User: The target is the bacterial large ribosomal subunit protein bL25.

Target sequence: MAESTLNVFRRDDCGKGAARALRRREMIPAVFYGKGLETCSLSVDPKELKKALATEAGLNTLIRLHGDGPFDDKVVIVKDIQRNALSRQFLHADFQAIDLTKKAILLVPVKLVGKAVGEKSGGILQVIVKELEIRCLPSEVPPFIEINVAPLEIGDSIHVADIVFPSGVESTHEENFAVVSVAAPAKEEVEGEQEAGAAATEGAAEAKTGD

Starting minibinder: GEYRRLAYSLVRALRRMRDEYRIRGIRVRFYRVEGRVLVVFYIRSYLFDPDDEEEYRRFRRDVRRVAEREYRRLRRAGLVREPFNPVVQVRFLR

In silico complex, binder last:
């Protein structure tokens, strides 16, 4: 369990101009919300936010907010965080109050262990899913889900059903989708033209269209 | 190639959902897995409430429906080849 504390301050102004003024003072705008709770506009010190997220849980870190408002002593998760593309400084954060007594859907990183046999044979390891959606109590979220790729040969894959989840953690996925695979080198084997495009087996080529 | 055009078309089709679901980004990638081609959509959205599984499931279903509909449209229009029979996966990113 990774829990941090973070001081935040209520702000009553809104809009782009107010957010810009806050960033000039080295504070950033944030929002607090939750089921059955009053939505509040906040300001937060980005340096303190960075420290609060510097845990094994990363973005799944449970953060206890402190301040003068309905958010005081509430446990939140960072639902979204915006960064400047060049400086990587935080620009905005969304804090969602989370009910520690109920299981929630959380994204947890995949950690690959071992070196695939197929890679030694010239195959290409394709990491299709880097984070898994899981259901668990927020206080019991694992920092990652381990997947041993060592036995994978060229042509083999690991699907979500093949993964052994820690106690208290459930997969939320209705489909048995592929998580990692080992592909033959990207040349040939294409029946028709599709395989030429599948050369994006590193997963990058077509991904540049995420606009 | 053909996959790049397909990816661009699929991303455009899903952009219709941006305002409704506050989608920030859409990526499409293609993988060769077990002799088939996977089409994987990676989507960032602000809308998710981790405590509301039904909202989350509904969002996933809507995204998949749109992606599959667009793929069928492109196939019917001859913009993707018939032997290309992908398996569609939808993955959400924070």
């Amino acid at each position: 369990m990774a829990e941090s504390t973070l001081n935040v301050f209520r702000r009553d102004d809104c809009g782009k101009g107010a957010a810009r003024a806050l960033r000039r003072r080295e504070m950033i705008p944030a929002v607090f919300y939750g089921k059955g709770l009053e939505t509040c506009s906040l300001s937060v010190d980005p340096k303190e936010l960075k420290k609060a997220l510097a845990t094994e849980a990363g973005l799944n870190t449970l953060i206890r907010l402190h301040g003068d408002g309905p958010f005081d002593d509430k446990v939140v998760i960072v639902k979204d965080i915006q960064r400047n593309a060049l400086s990587r400084q935080f620009l905005h954060a969304d804090f969602q109050a989370i009910d520690l007594t109920k299981k929630a859907i959380l994204l947890v990183p995949v950690k690959l262990v071992g070196k695939a046999v197929g890679e030694k044979s010239g195959g290409i390891l394709q990491v299709i899913v880097k984070e898994l959606e899981i259901r668990c109590l927020p206080s019991e979220v694992p920092p990652f889900i381990e997947i041993n790729v060592a036995p994978l040969e060229i042509g083999d894959s690991i699907h979500v059903a093949d993964i052994v989840f820690p106690s208290g953690v459930e997969s939320t996925h209705e489909e048995n989708f592929a998580v990692v695979s080992v592909a033959a080198p990207a040349k040939e084997e294409v029946e028709g033209e599709q395989e030429a495009g599948a050369a994006a087996t590193e997963g990058a080529a077509e991904a540049k269209t995420g606009d | 190639g053909e996959y790049r055009r397909l990816a661009y078309s699929l991303v455009r089709a899903l952009r219709r959902m941006r305002d409704e679901y506050r989608i920030r980004g859409i990526r499409v990638r293609f993988y060769r897995v077990e002799g088939r081609v996977l089409v994987v959509f990676y989507i960032r959205s602000y809308l998710f409430d981790p405590d509301d599984e039904e909202e989350y499931r509904r969002f996933r279903r809507d995204v998949r429906r749109v992606a599959e509909r667009e793929y069928r449209r492109l196939r019917r229009a001859g913009l993707v080849r018939e032997p290309f029979n992908p398996v569609v996966q939808v993955r959400f990113l924070r």

Reply: All structures and outcomes here are computed rather than measured, so every statement about binding rests on a predicted interface.

User: The first mutant changes binder Val33 to Glu. This valine, in the first strand, packs against target Ser181. What happens?

Reply: The modelled interface deteriorates sharply, and the starting design stays the reference. The model cannot place the mutant with confidence, so there are no new contacts to describe. A close-fitting site that suits a small nonpolar side chain may have no room for a longer, charged one.

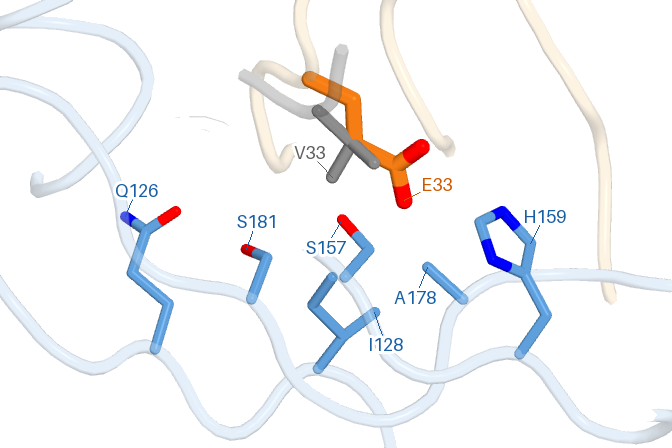
Binder Val33 to Glu near target Ile128, Ser157 and Ser181, with the old side chain gray, the new one orange and target residues blue. The close-ups each come from a single predicted structure, whose polar contacts are dashed; the description keeps to bonds found in a majority of the models.

User: What about Asp51 to His? This binder loop residue hydrogen-bonds to the backbone of target Asp99.

Reply: The mutation is predicted to boost binding greatly, and the mutant becomes the reference. In a shifted pose, His51 bonds to the backbone of target Asp99 and Lys103 and packs against Ile98, Asp99, Lys102 and Ala104. The ring probably fills this loop better while removing a negative charge beside Asp99. Elsewhere, binder Arg44 gains a salt bridge with target Asp80, and binder Tyr56 loses its hydrogen bond to target Glu133.

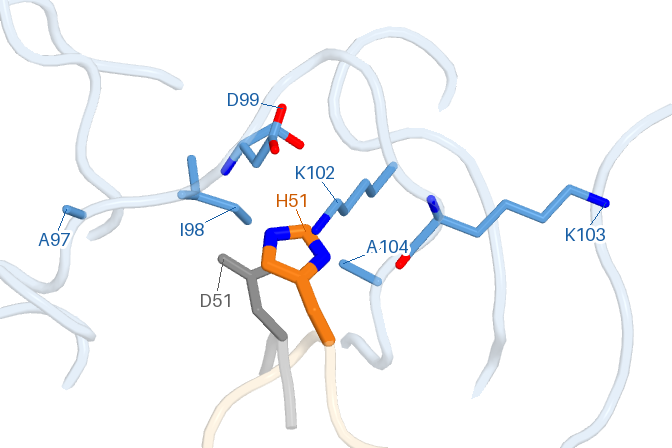
Binder Asp51 to His beside target Ile98, Asp99, Lys102, Lys103 and Ala104.

User: Binder Arg29, in the first strand, only grazes target Gly192 and Asp211. How does Arg29 to Glu fare?

Reply: It ranks about level with the reference and is not kept. Glu29 has no lasting contact, and the pose shifts, trading some contacts for others. The arginine's partners lie in the target's probably flexible C-terminal tail, which may explain why reversing the charge matters so little.

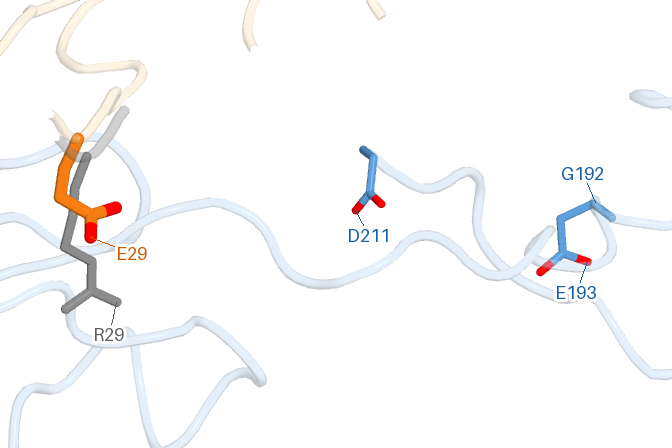
Binder Arg29 to Glu with target Gly192, Glu193 and Asp211.

User: In the binder's second helix, Arg60 forms a salt bridge with target Glu133 and a hydrogen bond to the backbone of Thr172. What does Arg60 to Leu do?

Reply: Predicted binding is essentially unchanged, so Arg60 stays. Leucine loses both interactions and finds no steady partner. As the pose adjusts, however, binder Arg57 takes up the bond to target Thr172, which may offset the loss.

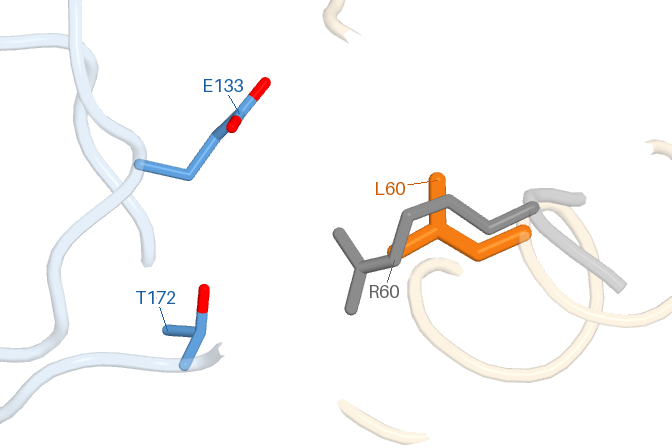
Binder Arg60 to Leu with target Glu133 and Thr172.

User: Next is Tyr3 to Phe in the binder's first helix, where the tyrosine rests against target Val190.

Reply: The mutant performs much like the reference in silico and is set aside. Phe3 packs on target Val190 and Gly192 in a shifted pose, so the hydroxyl appears dispensable.

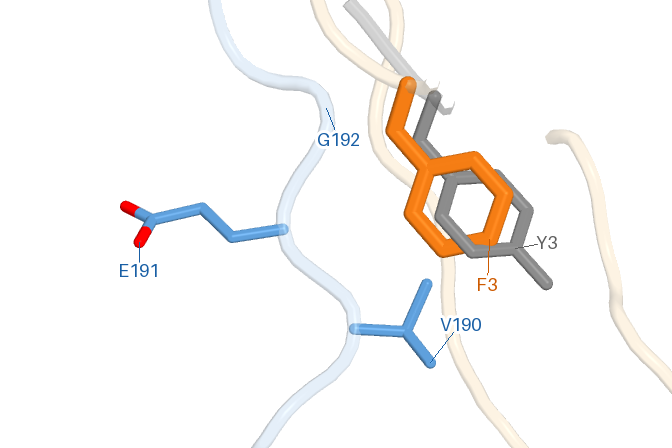
Binder Tyr3 to Phe with target Val190, Glu191 and Gly192.

User: And His51 to Arg? The binder's histidine packs into the target loop around Asp99 and bonds to its backbone.

Reply: This mutant is far less likely to bind, by the model, and His51 remains. Arg51 leaves that site, bonding to target Gln96 and packing on Ile105, with its positive charge close to Lys79. Binder Phe48 loses its backbone bond to target Lys79, and binder Pro50 loses its packing on target Gln96 and its backbone bond with Ile105. Arginine seems too long for the site, and charge repulsion may add to the cost.

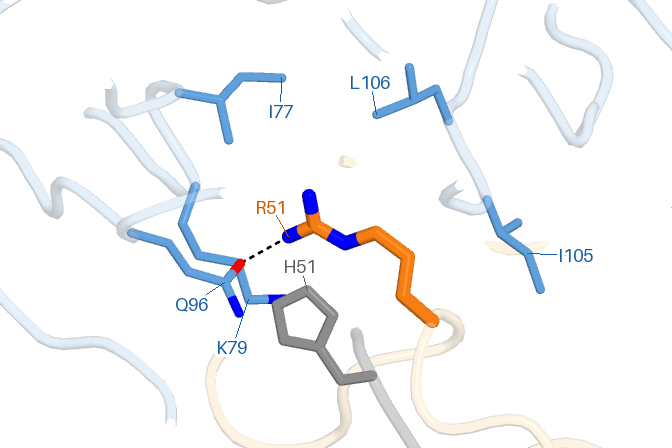
Binder His51 to Arg with target Lys79, Gln96 and Ile105, the old binder laid onto the new pose.

User: Binder Arg27, in the first strand, lies against target Glu195. What follows from Arg27 to Lys?

Reply: The ranking hardly moves, and the reference stands. The pose shifts and Lys27 keeps no regular contact, suggesting that the packing against the tail contributes little.

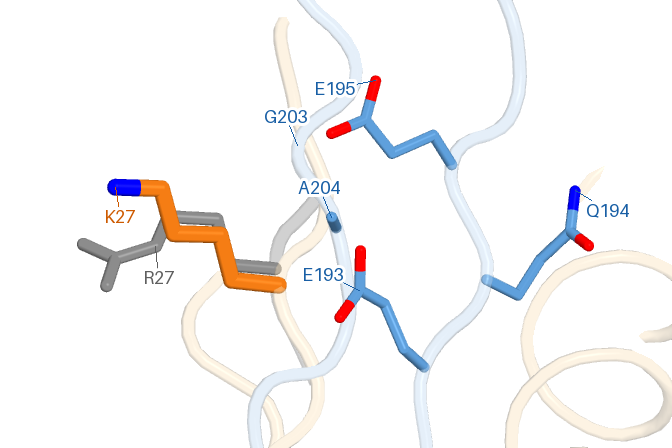
Binder Arg27 to Lys with target Glu193, Gln194 and Glu195.

User: Now Tyr3 to Asn, which replaces the binder ring that touches target Val190 with a small polar group.

Reply: The modelled interface neither improves nor deteriorates appreciably, and Tyr3 is retained. Asn3 makes no stable contact in the shifted pose. Together with the phenylalanine result, this implies that the position does not need an aromatic ring.

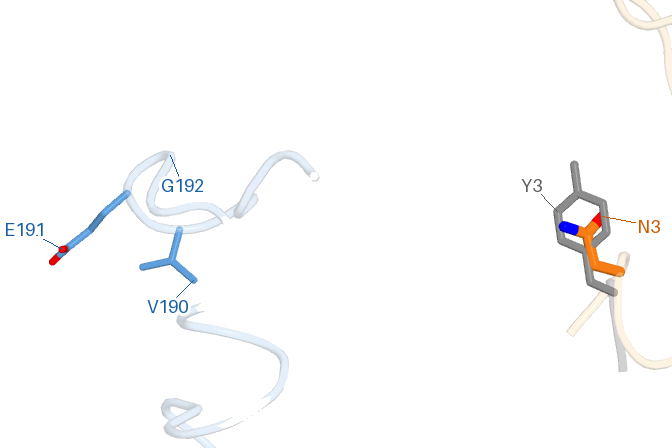
Binder Tyr3 to Asn with target Val190, Glu191 and Gly192.

User: Ala7, also in the binder's first helix, has no consistent contact with the target. How does Ala7 to Val compare?

Reply: It ties with the reference, more or less, and is dropped. Although the pose shifts, valine finds no steady partner either, so the extra bulk apparently has nothing to fill.

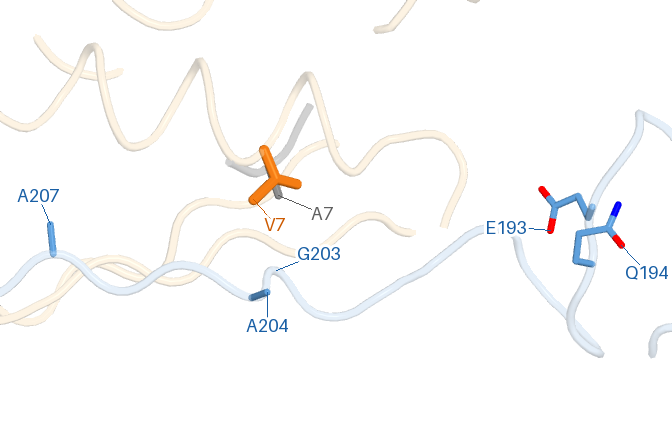
Binder Ala7 to Val with target Glu193, Gln194, Ala204 and Ala207.

User: What about Arg27 to Asn, removing the binder's positive charge next to target Glu195?

Reply: The model finds little difference, so Arg27 stays. In a shifted pose, Asn27 merely brushes target Ala200, Ala205 and Glu206. Since lysine and asparagine are both tolerated, neither arginine's shape nor its charge seems important here.

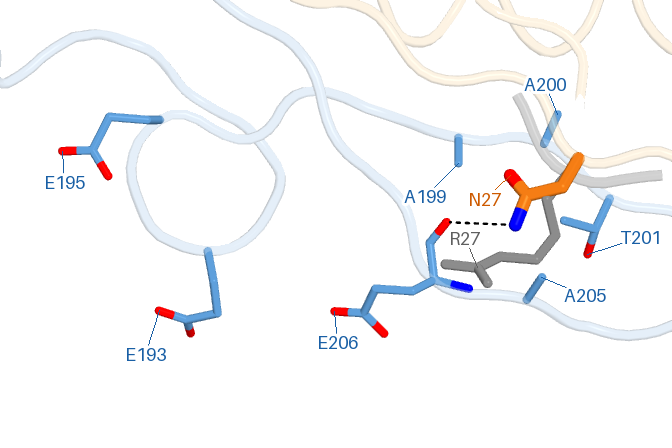
Binder Arg27 to Asn with target Glu195, Ala200, Ala205 and Glu206.

User: In the binder's third strand, Arg91 packs against target Val129. What happens with Arg91 to Gln?

Reply: The mutant outperforms the reference in silico by a wide margin and replaces it, carrying His51 along. Gln91 packs against both target Val129 and Phe177. Binder Gln89 and Arg94 gain hydrogen bonds to the backbone of target Ala178 and Leu107, respectively, while binder Arg44 and Tyr46 lose their contacts with target Asp80. A shorter, neutral side chain plausibly lets the strand settle against this nonpolar patch. The Arg94 bond also appears in mutants that rank no better, so it is unlikely to explain the gain alone.

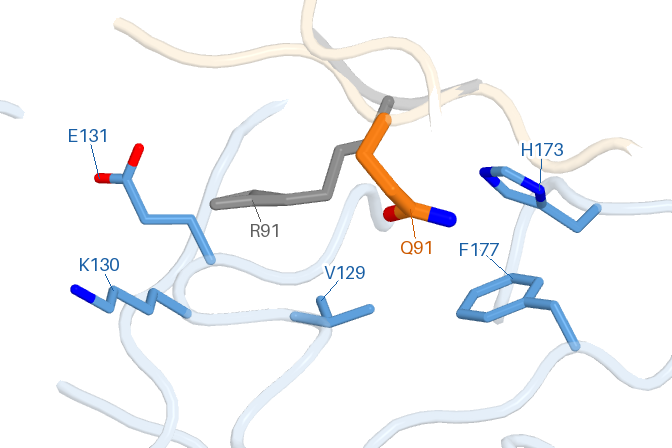
Binder Arg91 to Gln with target Val129, Glu131 and Phe177.

User: Next is His51 to Gln. In this reference, the binder's histidine bonds to the backbone of target Asp99 and Lys103 and packs on Asp99, Lys102 and Ala104.

Reply: The change is predicted to diminish binding, so His51 is kept. Gln51 occupies the same site, packing on target Ile98, Asp99 and Ala104, but its backbone partners are now Asp99 and Lys102. The pose shifts, and binder Phe48 loses its backbone bond to target Gln96. A flexible amide may fit this loop less precisely than the flat ring does.

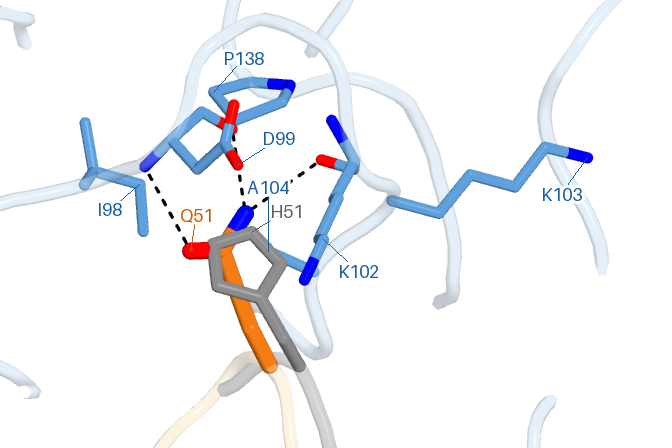
Binder His51 to Gln with target Ile98, Asp99, Lys102, Lys103 and Ala104.

User: Val11, in the binder's first helix, makes no sustained contact with the target. What does Val11 to Arg give?

Reply: The mutant is about as likely to bind as the reference, by the model, and is not adopted. The pose moves, but even the long arginine finds no regular partner, so the position probably lies outside the working interface.

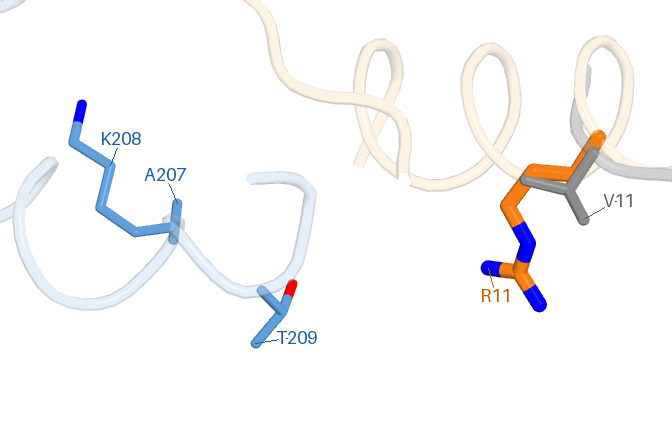
Binder Val11 to Arg with target Ala207, Lys208 and Thr209.

User: And Gly25 to Glu? This glycine in the binder's first strand has no steady target contact.

Reply: There is no real change in rank, and Gly25 remains. Glu25 just skims target Ala204 and Lys208 in the tail. The shifted pose adds a salt bridge between binder Asp49 and target Lys35, without any evident benefit.

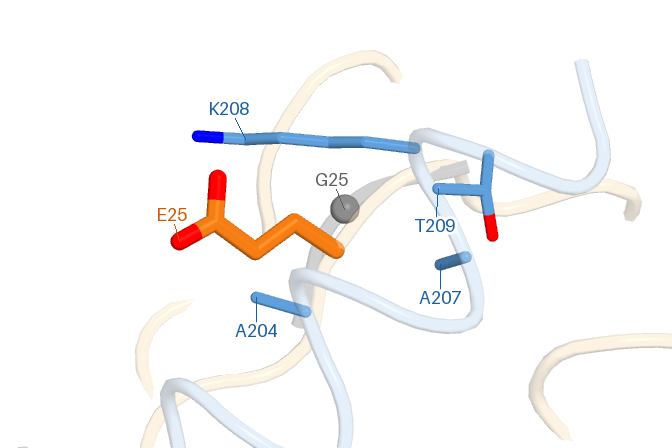
Binder Gly25 to Glu with target Ala204, Ala207 and Lys208.

User: Binder Ser45 sits in a loop and lightly touches target Asp80. How does Ser45 to Tyr turn out?

Reply: It underperforms in silico, leaving the reference in place. Tyr45 makes no lasting contact, the pose shifts, and binder Arg57 loses its salt bridge with target Glu174. The bulky ring may disturb the loop leading to His51, though the contacts do not establish a cause.

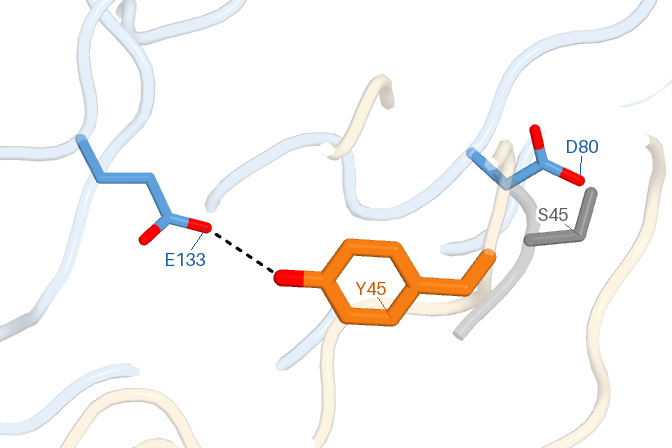
Binder Ser45 to Tyr with target Asp80 and Glu133.

User: Tyr56, in the binder's second helix, packs against target Ile105. What about Tyr56 to Phe?

Reply: The modelled interface holds steady, and Tyr56 is retained. Phe56 packs on target Ile105 just as tyrosine does. The starting design's hydrogen bond to target Glu133 is already absent from the reference, so the hydroxyl probably has little left to contribute.

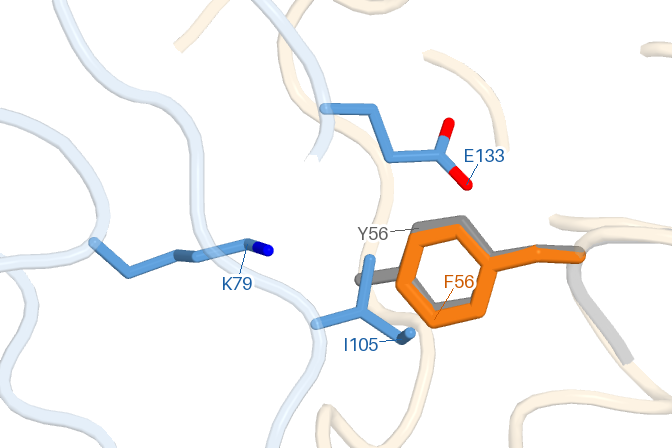
Binder Tyr56 to Phe with target Lys79, Ile105 and Glu133.

User: Which design is best overall?

Reply: The one combining Asp51 to His and Arg91 to Gln. It ranks far better than the start, and its interface is predicted with confidence.

Final sequence: GEYRRLAYSLVRALRRMRDEYRIRGIRVRFYRVEGRVLVVFYIRSYLFDPHDEEEYRRFRRDVRRVAEREYRRLRRAGLVREPFNPVVQVQFLR

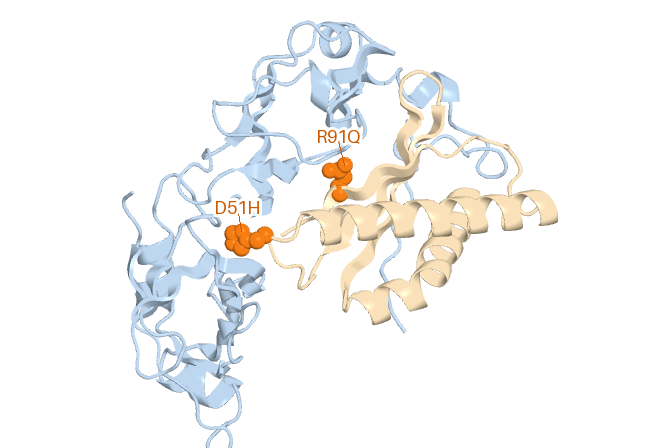
The whole final complex, with the target pale blue, the binder pale orange and the side chains that differ from the start as orange spheres.

User: What does this target want from a binder?

Reply: The predictions favor histidine at binder position 51, packing into the target loop around Asp99 and bonding to its backbone; aspartate, glutamine and arginine all rank worse. At position 91 they prefer neutral glutamine to arginine against target Val129 and Phe177. They also favor keeping the small, nonpolar Val33 against target Ser181, and either tyrosine or phenylalanine serves at position 56 against target Ile105.

Other modelled contacts are untested by mutation. Binder Tyr31 and Leu38 pack on target Ile128, binder Pro50 pairs its backbone with target Ile105, and binder Glu53, Arg57 and Arg64 form salt bridges with target Arg135, Glu174 and Glu175, respectively. A salt bridge need not be essential, as binder Arg60 shows.

Changes facing the target's tail bring little predicted gain. The substitutions to avoid, by the model, are glutamate at binder position 33, a bulky tyrosine at 45 and a long, positive arginine at 51.